Antibody variants against an archaeal DUF4872 domain-containing protein

The antibody Fv covered a largely helical surface of an archaeal DUF4872 domain-containing protein. Two stretches of the target sequence met there, placing leucines and a proline among polar and charged side chains. All structures and effects on binding described here came from computation, and none was measured.

Target sequence: MPTKMLKNAASNLLRSVPPQNAFYFYRAMGAPTGAAARNLPDFLGIINTIDITSLQFHLGRGDFENWVKMLGDNTLAKQLAGLKDKQLRGEQLRSELVDAVKARLTTLQKTSP

Starting Fv: VH: QVQLQESGPGLVKPSETLSLTCTVSGFTVGDYHWHWVRQAPGKGLEWLGVIKNTGRTEYNTPFTSRLTISVDTSKNQFSLKLSSVTAADTAVYYCAREYRSALDHWGQGTLVTVSS VL: EIVLTQSPDFQSVTPKEKVTITCRASQSVYTELHWYQQKPDQSPKLLIKHATLLESGIPSRFSGSGSGTDFTLTINSLEAEDAATYYCQQTFELPLTFGQGTKLEIK

Predicted complex (target, then binder):
Amino acid sequence: MPTKMLKNAASNLLRSVPPQNAFYFYRAMGAPTGAAARNLPDFLGIINTIDITSLQFHLGRGDFENWVKMLGDNTLAKQLAGLKDKQLRGEQLRSELVDAVKARLTTLQKTSP
Amino acid sequence: QVQLQESGPGLVKPSETLSLTCTVSGFTVGDYHWHWVRQAPGKGLEWLGVIKNTGRTEYNTPFTSRLTISVDTSKNQFSLKLSSVTAADTAVYYCAREYRSALDHWGQGTLVTVSS
Amino acid sequence: EIVLTQSPDFQSVTPKEKVTITCRASQSVYTELHWYQQKPDQSPKLLIKHATLLESGIPSRFSGSGSGTDFTLTINSLEAEDAATYYCQQTFELPLTFGQGTKLEIK
């Protein structure tokens, strides 16, 4: 069932956060990529293009769901947490992440003023 | 040496089913999303649908009742079936790989003519 | 459905000229906009992905810019081999859609 959302709540979930709250992408502990997402649209663009090792690293640690929960998007956070259990491999992982985030952004955009 | 190649009949009678196969080399078909796109003579590109690496499909709205996209992992192929064709379905049909959302590899295309 | 409107539909151009093609989306697609080149009797070829990223093997005279609803493909110093039809495509939202195409011809 589709979740109905107030227009102000959707706009808040699309906001940019300050650099200290941005998501910084790593390939491994101590190995930064240089990419950072300050909002969900940035996040979508980066997960579409970044090396798969970064996606594997962060998903396995729970970093993605924790960051989107910090944005206030518990719906997306739960979705991303569920991806860890699917034992996704290689580009299947990227595709599932990208599909989830695109679907969420489409919903948020349509409910935003 | 990546290659996508469409194959199937070039002539289909009205009301029958158009059936095409895309043979994939250089990639494992189960790892990516695969698309069908067509182009009527002298016209632009029209997206038909996608089969995802999970086996799920999404079809463009006008085709939801007529289009089936499927995958055969044992042959490393994916296929298109378009039922109840008319002359309006005459087009060059392309298969394509999605990588990071863009269609980075395309087949050569195959012309399918719908004619009595 | 997201409509992509390209400008111009057709342009006759001189070699070494700078060419600009625009694509406007009916709603924001953020950076999920890609450009393809299609030469006569050939399949489309990816040029630019995610609005600005040049695909491997594509000459550096091609560049893309924009985000949201307004996007531009630029060809600096046009070459004869660039005579083709150019399409933008959005992949933000299903159904995936293409612009109507911009045909470039060489004078």
């Amino acid at each position: 069932m589709p979740t109905k959302m107030l227009k102000n709540a959707a706009s808040n979930l699309l906001r940019s956060v300050p650099p200290q709250n941005a998501f910084y992408f790593y390939r491994a502990m101590g190995a930064p990529t240089g990419a950072a997402a300050r909002n969900l649209p940035d996040f979508l663009g980066i997960i579409n293009t970044i090396d798969i090792t970064s996606l594997q690293f962060h998903l396995g640690r729970g970093d993605f769901e924790n960051w989107v929960k910090m944005l206030g998007d518990n719906t997306l956070a739960k979705q991303l947490a569920g991806l860890k259990d699917k034992q996704l491999r290689g580009e299947q992982l990227r595709s599932e992440l990208v599909d989830a985030v695109k679907a969420r952004l489409t919903t948020l955009q349509k409910t935003s003023p | 040496q990546v290659q996508l190649q469409e194959s199937g009949p070039g002539l289909v009678k009205p009301s029958e089913t158009l059936s095409l196969t895309c043979t994939v080399s250089g990639f494992t078909v189960g790892d990516y999303h695969w698309h069908w796109v067509r182009q009527a003579p002298g016209k632009g590109l029209e997206w038909l649908g996608v089969i995802k690496n999970t086996g799920r499909t999404e079809y463009n709205t006008p085709f939801t009742s007529r289009l089936t996209i499927s995958v055969d992992t044992s042959k490393n192929q994916f296929s298109l079936k378009l039922s109840s064709v008319t002359a309006a379905d005459t087009a060059v049909y392309y298969c394509a790989r999605e990588y990071r959302s863009a269609l980075d590899h395309w087949g050569q295309g195959t012309l399918v003519t719908v004619s009595s | 459905e997201i409509v992509l409107t390209q400008s111009p539909d057709f342009q006759s151009v001189t070699p070494k000229e700078k060419v600009t093609i625009t694509c406007r989306a009916s709603q924001s697609v953020y950076t999920e906009l890609h450009w393809y080149q299609q030469k006569p009797d050939q399949s489309p070829k990816l040029l630019i992905k995610h609005a600005t990223l040049l695909e491997s093997g594509i000459p550096s005279r091609f560049s893309g810019s924009g985000s949201g609803t307004d996007f531009t493909l630029t060809i600096n110093s046009l070459e004869a081999e660039d005579a083709a039809t150019y399409y933008c495509q959005q992949t933000f939202e299903l159904p995936l859609t293409f612009g109507q195409g911009t045909k470039l011809e060489i004078k």

Antibody residues carry H: or L: for the heavy or light chain, while target residues have no prefix. Numbering runs sequentially along each chain rather than by an antibody scheme. Each variant was made from, and compared with, the best design up to that point, called the reference.

At the start, the heavy chain covered E91, Q92, S95 and D99, with CDR-H3 also reaching N48, T49, R94 and K102. The light chain lay across P41, L44, N48 and T49, and along the helix face running from K102 to K110.

The mutation L:E32Y, in CDR-L1, came out far behind the starting design in the prediction. The glutamate had rested against L44 and hydrogen bonded to N48. With tyrosine, the antibody could not be placed reliably on the target. The ring may have been too bulky for this space, though there were no dependable contacts to confirm that.

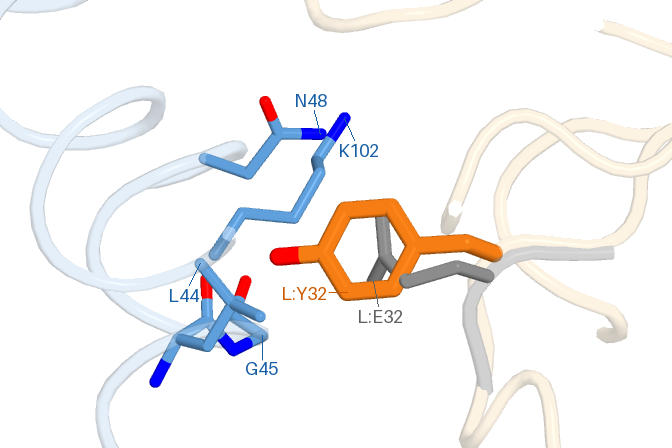
L:E32Y is shown near L44, G45, N48 and K102, with the old side chain in gray, the new one in orange and target residues in blue. Here and below, any dashes link polar atoms that lie close in one sampled model; the text goes by what most predictions agree on, which may be fewer bonds.

With H:Y99H/H:S101N/L:S28G/L:Y30R, predicted binding was greatly reduced. In the reference, H:Y99 of CDR-H3 lay against E91 and H:S101 hydrogen bonded to N48 and K102. In CDR-L1, the L:S28 backbone bonded to Q109 and L:Y30 covered P41. The variant gave no trustworthy binding geometry, and the loss could not be assigned to any one mutation.

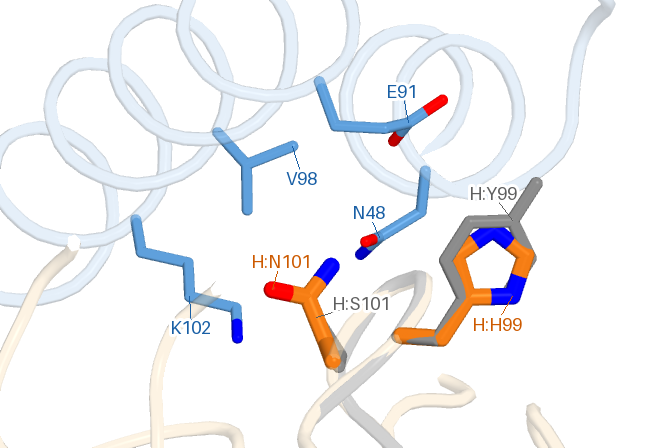
H:S101N and H:Y99H are overlaid on the reference pose beside N48, E91, V98 and K102.

Predicted affinity increased with H:N53F in CDR-H2. Asparagine had touched only Q92, whereas phenylalanine spread across L88, Q92, S95 and E96. The ring probably gained by covering the leucine and the carbon portions of the polar side chains around it. This variant became the reference.

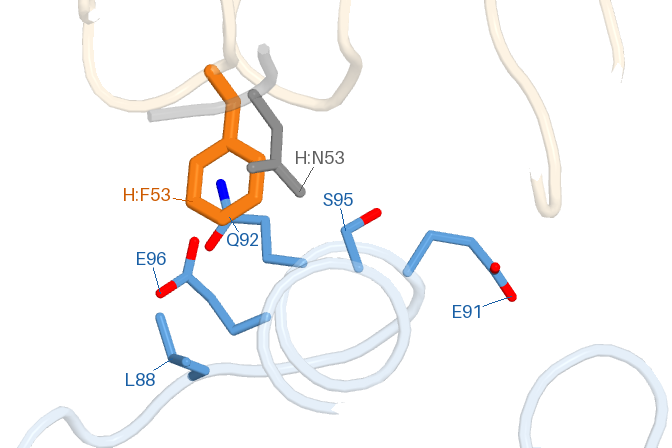
H:N53F is shown with L88, E91, Q92, S95 and E96.

L:E32A underperformed in silico. In the current reference, this CDR-L1 glutamate contacted L44, hydrogen bonded to N48, and both lay along K102 and formed a salt bridge with it. Alanine made no consistent contact, suggesting that it was too short to fill the site. The hydrogen bonds from H:S101 to K102 and from L:Q27 to Q109 also disappeared, although H:R100 gained contact with N48.

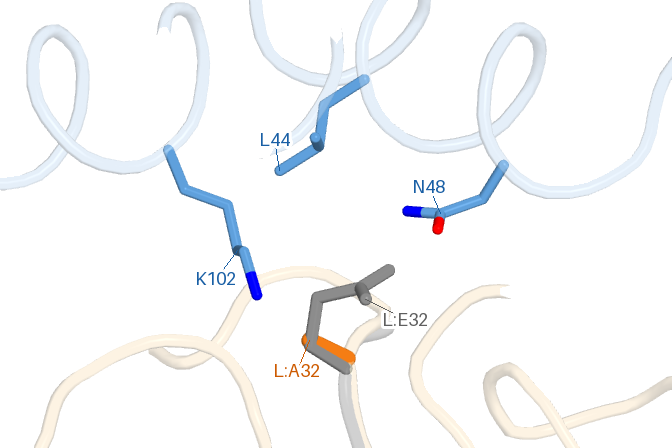
L:E32A is shown with L44, N48 and K102.

In CDR-L2, L:H50F left predicted binding essentially unchanged. Phenylalanine sat against N48 and T49 as histidine had, so the ring nitrogens appeared dispensable. Elsewhere H:H33 gained a hydrogen bond to S95, while the H:G30 bond to Q92, the H:S101 bond to N48 and the H:Y32 contact with E91 were lost. The histidine was kept.

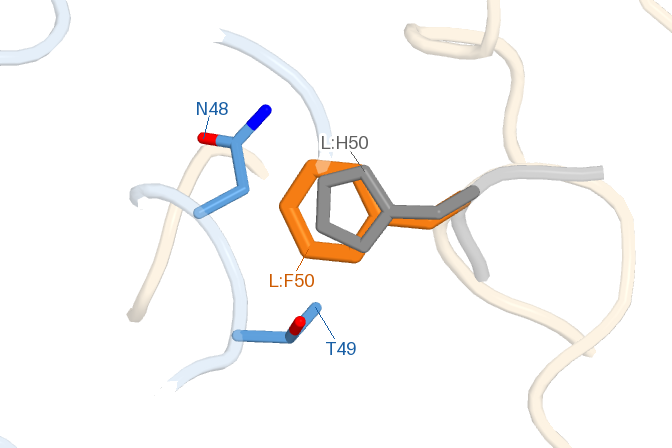
L:H50F is shown beside N48 and T49.

L:Y30F came out about level with the reference in the prediction and was not adopted. Without its hydroxyl, the CDR-L1 ring still covered P41 and also reached Q109. Meanwhile L:Q27 lost its hydrogen bond to Q109, and L:E93 its contact with T106. The ring seemed to matter more than the hydroxyl, as is usual against a proline.

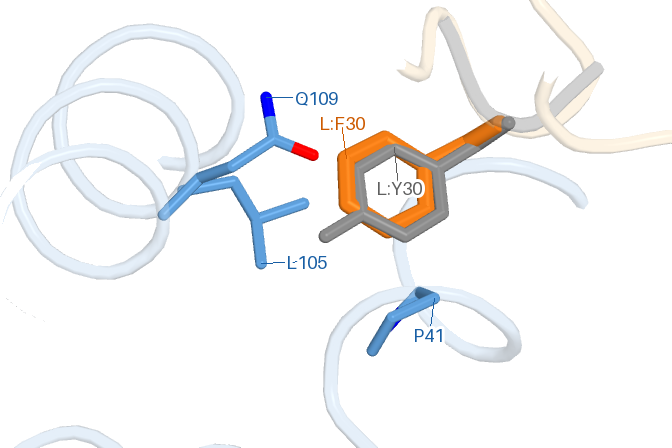
L:Y30F is shown with P41, L105 and Q109.

L:E32L improved predicted binding. Leucine preserved the contacts with L44 and K102 while giving up the hydrogen bond to N48 and the salt bridge to K102, and H:R100 picked up contact with N48. Together with the alanine and tyrosine results, this suggested that the site preferred a medium-sized nonpolar side chain. Glutamate's polar bonds may not have repaid the cost of removing its charge from water. The mutation joined H:N53F in the reference.

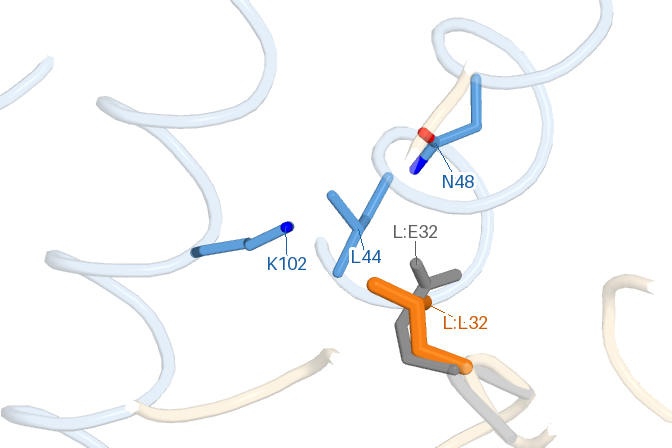
L:E32L is shown with L44, N48 and K102.

Predicted affinity decreased with H:D31E/H:Y99F/L:S28Y/L:Y30F. Position H:31 remained at the fringe, and H:F99 kept the E91 contact. L:F30 extended from P41 to L105 and Q109, but L:Y28 only grazed Q109, where the serine had made a backbone hydrogen bond. H:R100 traded contact with N48 for a salt bridge to E91, H:F53 lost S95, and H:S101 lost its bond to K102. The missing hydrogen bonds may have contributed, but no single mutation could be blamed.

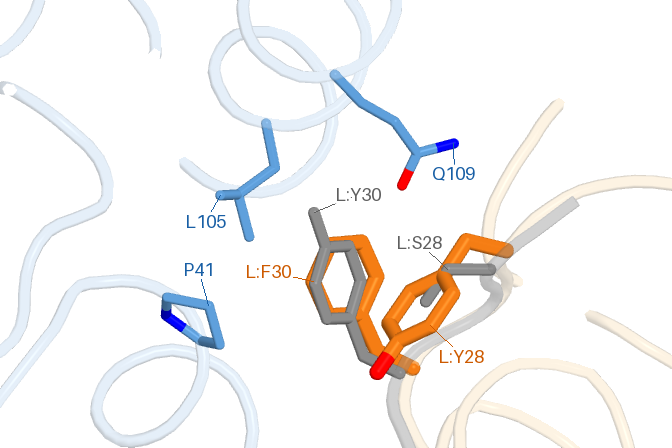
L:Y30F and L:S28Y are shown with P41, L105 and Q109.

The combination H:S101N/L:L32M/L:F92L/L:L96W performed about as well as the reference in silico. H:N101 held on to K102 but lacked serine's bond to N48, while L:M32 touched N48 as well as L44 and K102. In CDR-L3, L:F92 had nestled against L44, L105 and T106; leucine made only glancing contacts, and L:W96 just reached K102. H:R100 again traded N48 for E91, and the H:Y32 contact with E91 and the H:F53 contact with S95 lapsed. Gains may have masked losses, and none of these mutations was kept.

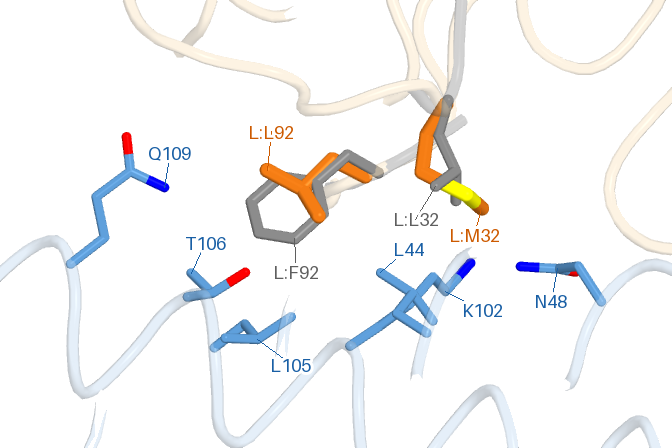
L:F92L and L:L32M are shown with L44, N48, K102, L105, T106 and Q109.

H:H33N/H:L103F/L:L32I/L:L96Y came out ahead in the prediction. In CDR-H1, histidine had contacted S95 and hydrogen bonded to D99, whereas H:N33 bonded to S95. L:I32 retained L44 but not K102, which L:Y96 now brushed. Neither residue at H:103 engaged the target consistently, so any effect there was probably indirect. H:R100 gained the E91 salt bridge and H:F53 lost S95. That bridge had also appeared in variants that did not improve, so the contacts offered no single explanation. The whole set passed into the reference.

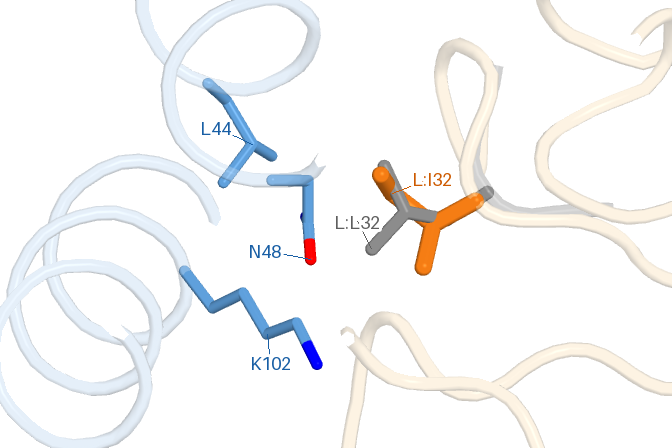
L:L32I is shown with L44, N48 and K102.

H:Y32R, in CDR-H1, was expected neither to help nor to hurt appreciably. Arginine lay against E91 as tyrosine had, but formed no salt bridge despite the complementary charge. The H:G30 backbone bond to Q92 was lost, and the reference kept its tyrosine.

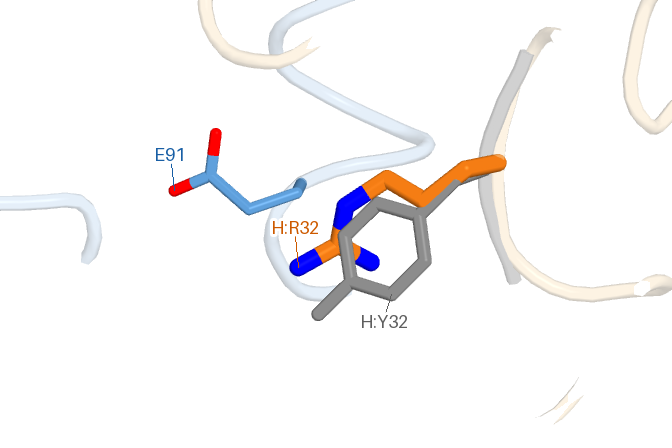
H:Y32R is shown beside E91.

Predicted affinity stayed about the same with H:G30Q, which was not carried forward. Both glycine and glutamine hydrogen bonded to Q92 through the CDR-H1 backbone. Such a bond needs no particular side chain, and the added one found no partner on the target.

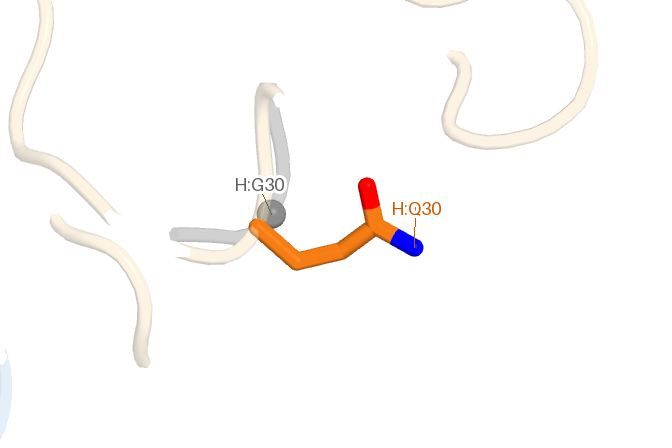
H:G30Q is shown with no target residue near enough to be drawn.

H:R56A roughly matched the reference in silico. Neither arginine nor alanine at this CDR-H2 position made a lasting target contact, which probably explained why the charge could be removed. The arginine stayed.

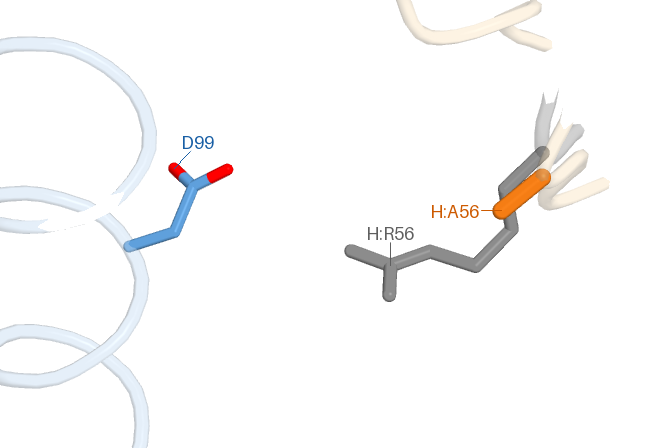
H:R56A is shown with D99.

With H:F53S, predicted binding was about unchanged. Serine gave up the ring's contacts with L88 and E96 but remained against Q92 and hydrogen bonded to it, while neighboring H:T54 took over contact with E96. The bonds from H:G30 to Q92, H:N33 to S95 and H:R100 to E91 were lost. Phenylalanine was retained, but its earlier advantage over asparagine evidently did not make a ring essential. In this background, a small polar residue seemed to offer a comparable fit.

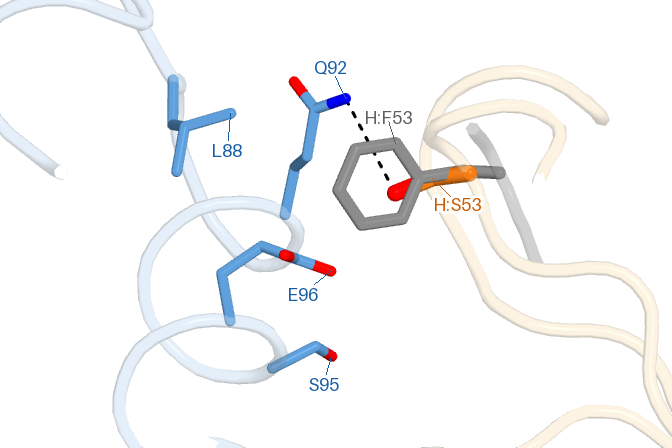
H:F53S is shown with L88, Q92, S95 and E96.

H:K52A was expected to hurt binding. The CDR-H2 lysine had formed a salt bridge with D99, while alanine had no stable hold on the target, and H:N33 lost its bond to S95. H:R56 paired with D99 instead, apparently without making up the difference. The placement of the positive charge therefore seemed to matter.

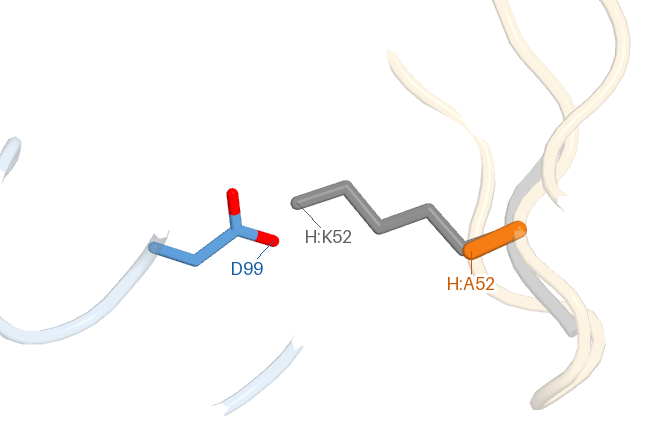
H:K52A is shown beside D99.

H:Y32N made little difference to predicted affinity and was set aside. Asparagine lost the tyrosine's contact with E91, and the H:G30 bond to Q92 disappeared, while H:R100 settled against E91. Like the arginine variant, this suggested that H:32 was a tolerant position.

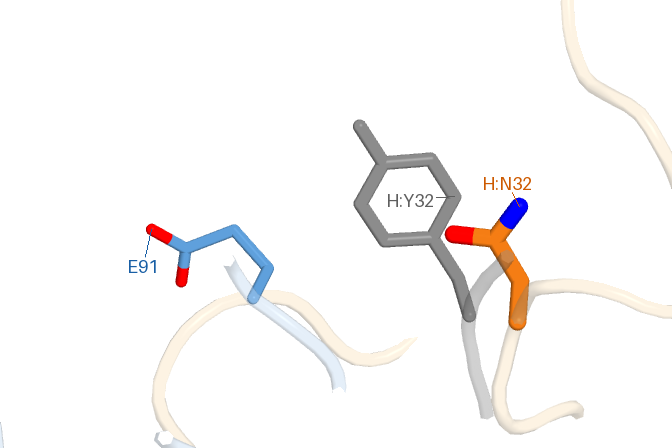
H:Y32N is shown beside E91.

The variant H:Y32R/H:Y99K/H:R100Y/L:Y30I came out behind in the prediction. In CDR-H3, H:K99 lost contact with E91. H:Y100 lay against T49 and R94 but lacked arginine's salt bridge to E91 and hydrogen bond to the T49 backbone. H:R32 and L:I30 still met E91 and P41 respectively, though the latter no longer reached L105, and the H:G30 and L:Q27 hydrogen bonds were lost. Any relief from removing a positive charge near R94 was apparently outweighed. Only H:Y32R had been tried alone, so the cause remained unresolved.

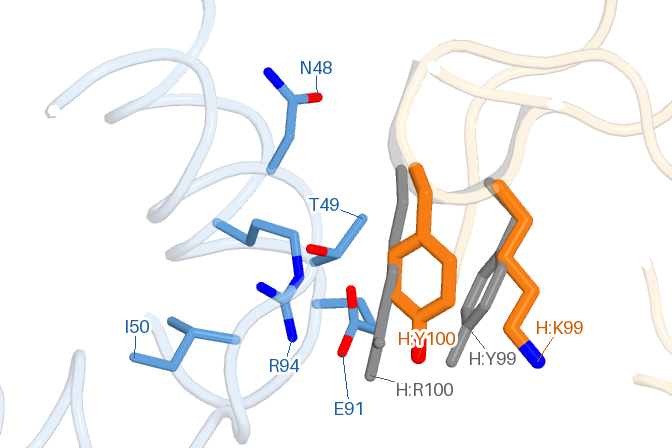
H:R100Y and H:Y99K are shown with N48, T49, I50, E91 and R94.

Predicted affinity decreased sharply with H:D31H/H:K52L/H:F53H/L:T91W. In the reference, H:D31 skimmed Q92, H:K52 paired with D99, H:F53 covered L88, Q92 and E96, and the L:T91 backbone bonded to K102. No reliable complex emerged for the variant. Loss of the lysine's charge and crowding by tryptophan in CDR-L3 were plausible contributors, but could not be separated from the other changes.

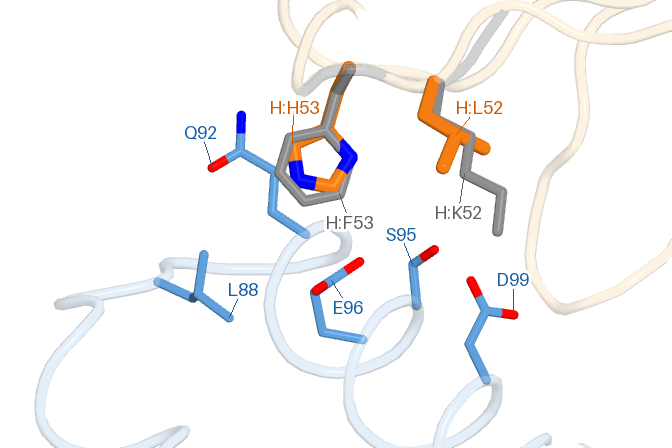
H:F53H and H:K52L are overlaid on the reference pose beside L88, Q92, S95, E96 and D99.

The best design overall carried H:H33N/H:N53F/H:L103F/L:E32I/L:L96Y relative to the starting Fv, and came out far ahead of it in the prediction. Its interface was modelled with confidence.

Final Fv: VH: QVQLQESGPGLVKPSETLSLTCTVSGFTVGDYNWHWVRQAPGKGLEWLGVIKFTGRTEYNTPFTSRLTISVDTSKNQFSLKLSSVTAADTAVYYCAREYRSAFDHWGQGTLVTVSS VL: EIVLTQSPDFQSVTPKEKVTITCRASQSVYTILHWYQQKPDQSPKLLIKHATLLESGIPSRFSGSGSGTDFTLTINSLEAEDAATYYCQQTFELPYTFGQGTKLEIK

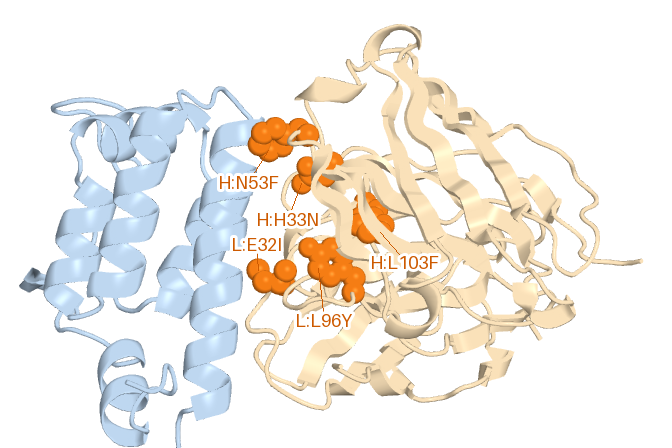
The final complex is shown with the target in pale blue, the antibody in pale orange and side chains that differ from the start as orange spheres.

On this surface, the predictions favored nonpolar cover around L44 combined with well-placed polar partners. The clearest preferences were a medium-sized aliphatic residue at L:32, either leucine or the isoleucine tested only in combination, and lysine at H:52 opposite D99. At H:53, phenylalanine across L88, Q92 and E96 was preferred to asparagine, although a hydrogen-bonding serine later did about as well.

The favored interface also used H:R100 to link E91 with the T49 backbone, H:S101 to bond N48 and K102, and H:Y99 to cover E91. Aromatic rings at L:30, L:50 and L:92 lay over P41, the N48 and T49 pair, and the L44 and L105 patch, while L:E93 paired with K110. Most of these residues were never changed alone, so their individual value was less certain, as was that of H:N33, H:F103 and L:Y96. Positions H:30, H:32 and H:56 accepted the substitutions tried without predicted gain.

The predictions argued against either shrinking L:32 to alanine or enlarging it to tyrosine, and against removing the charge at H:52. More tentatively, they disfavored combinations that altered H:Y99 or H:R100, or that replaced L:S28 or L:T91, whose backbones bonded to Q109 and K102.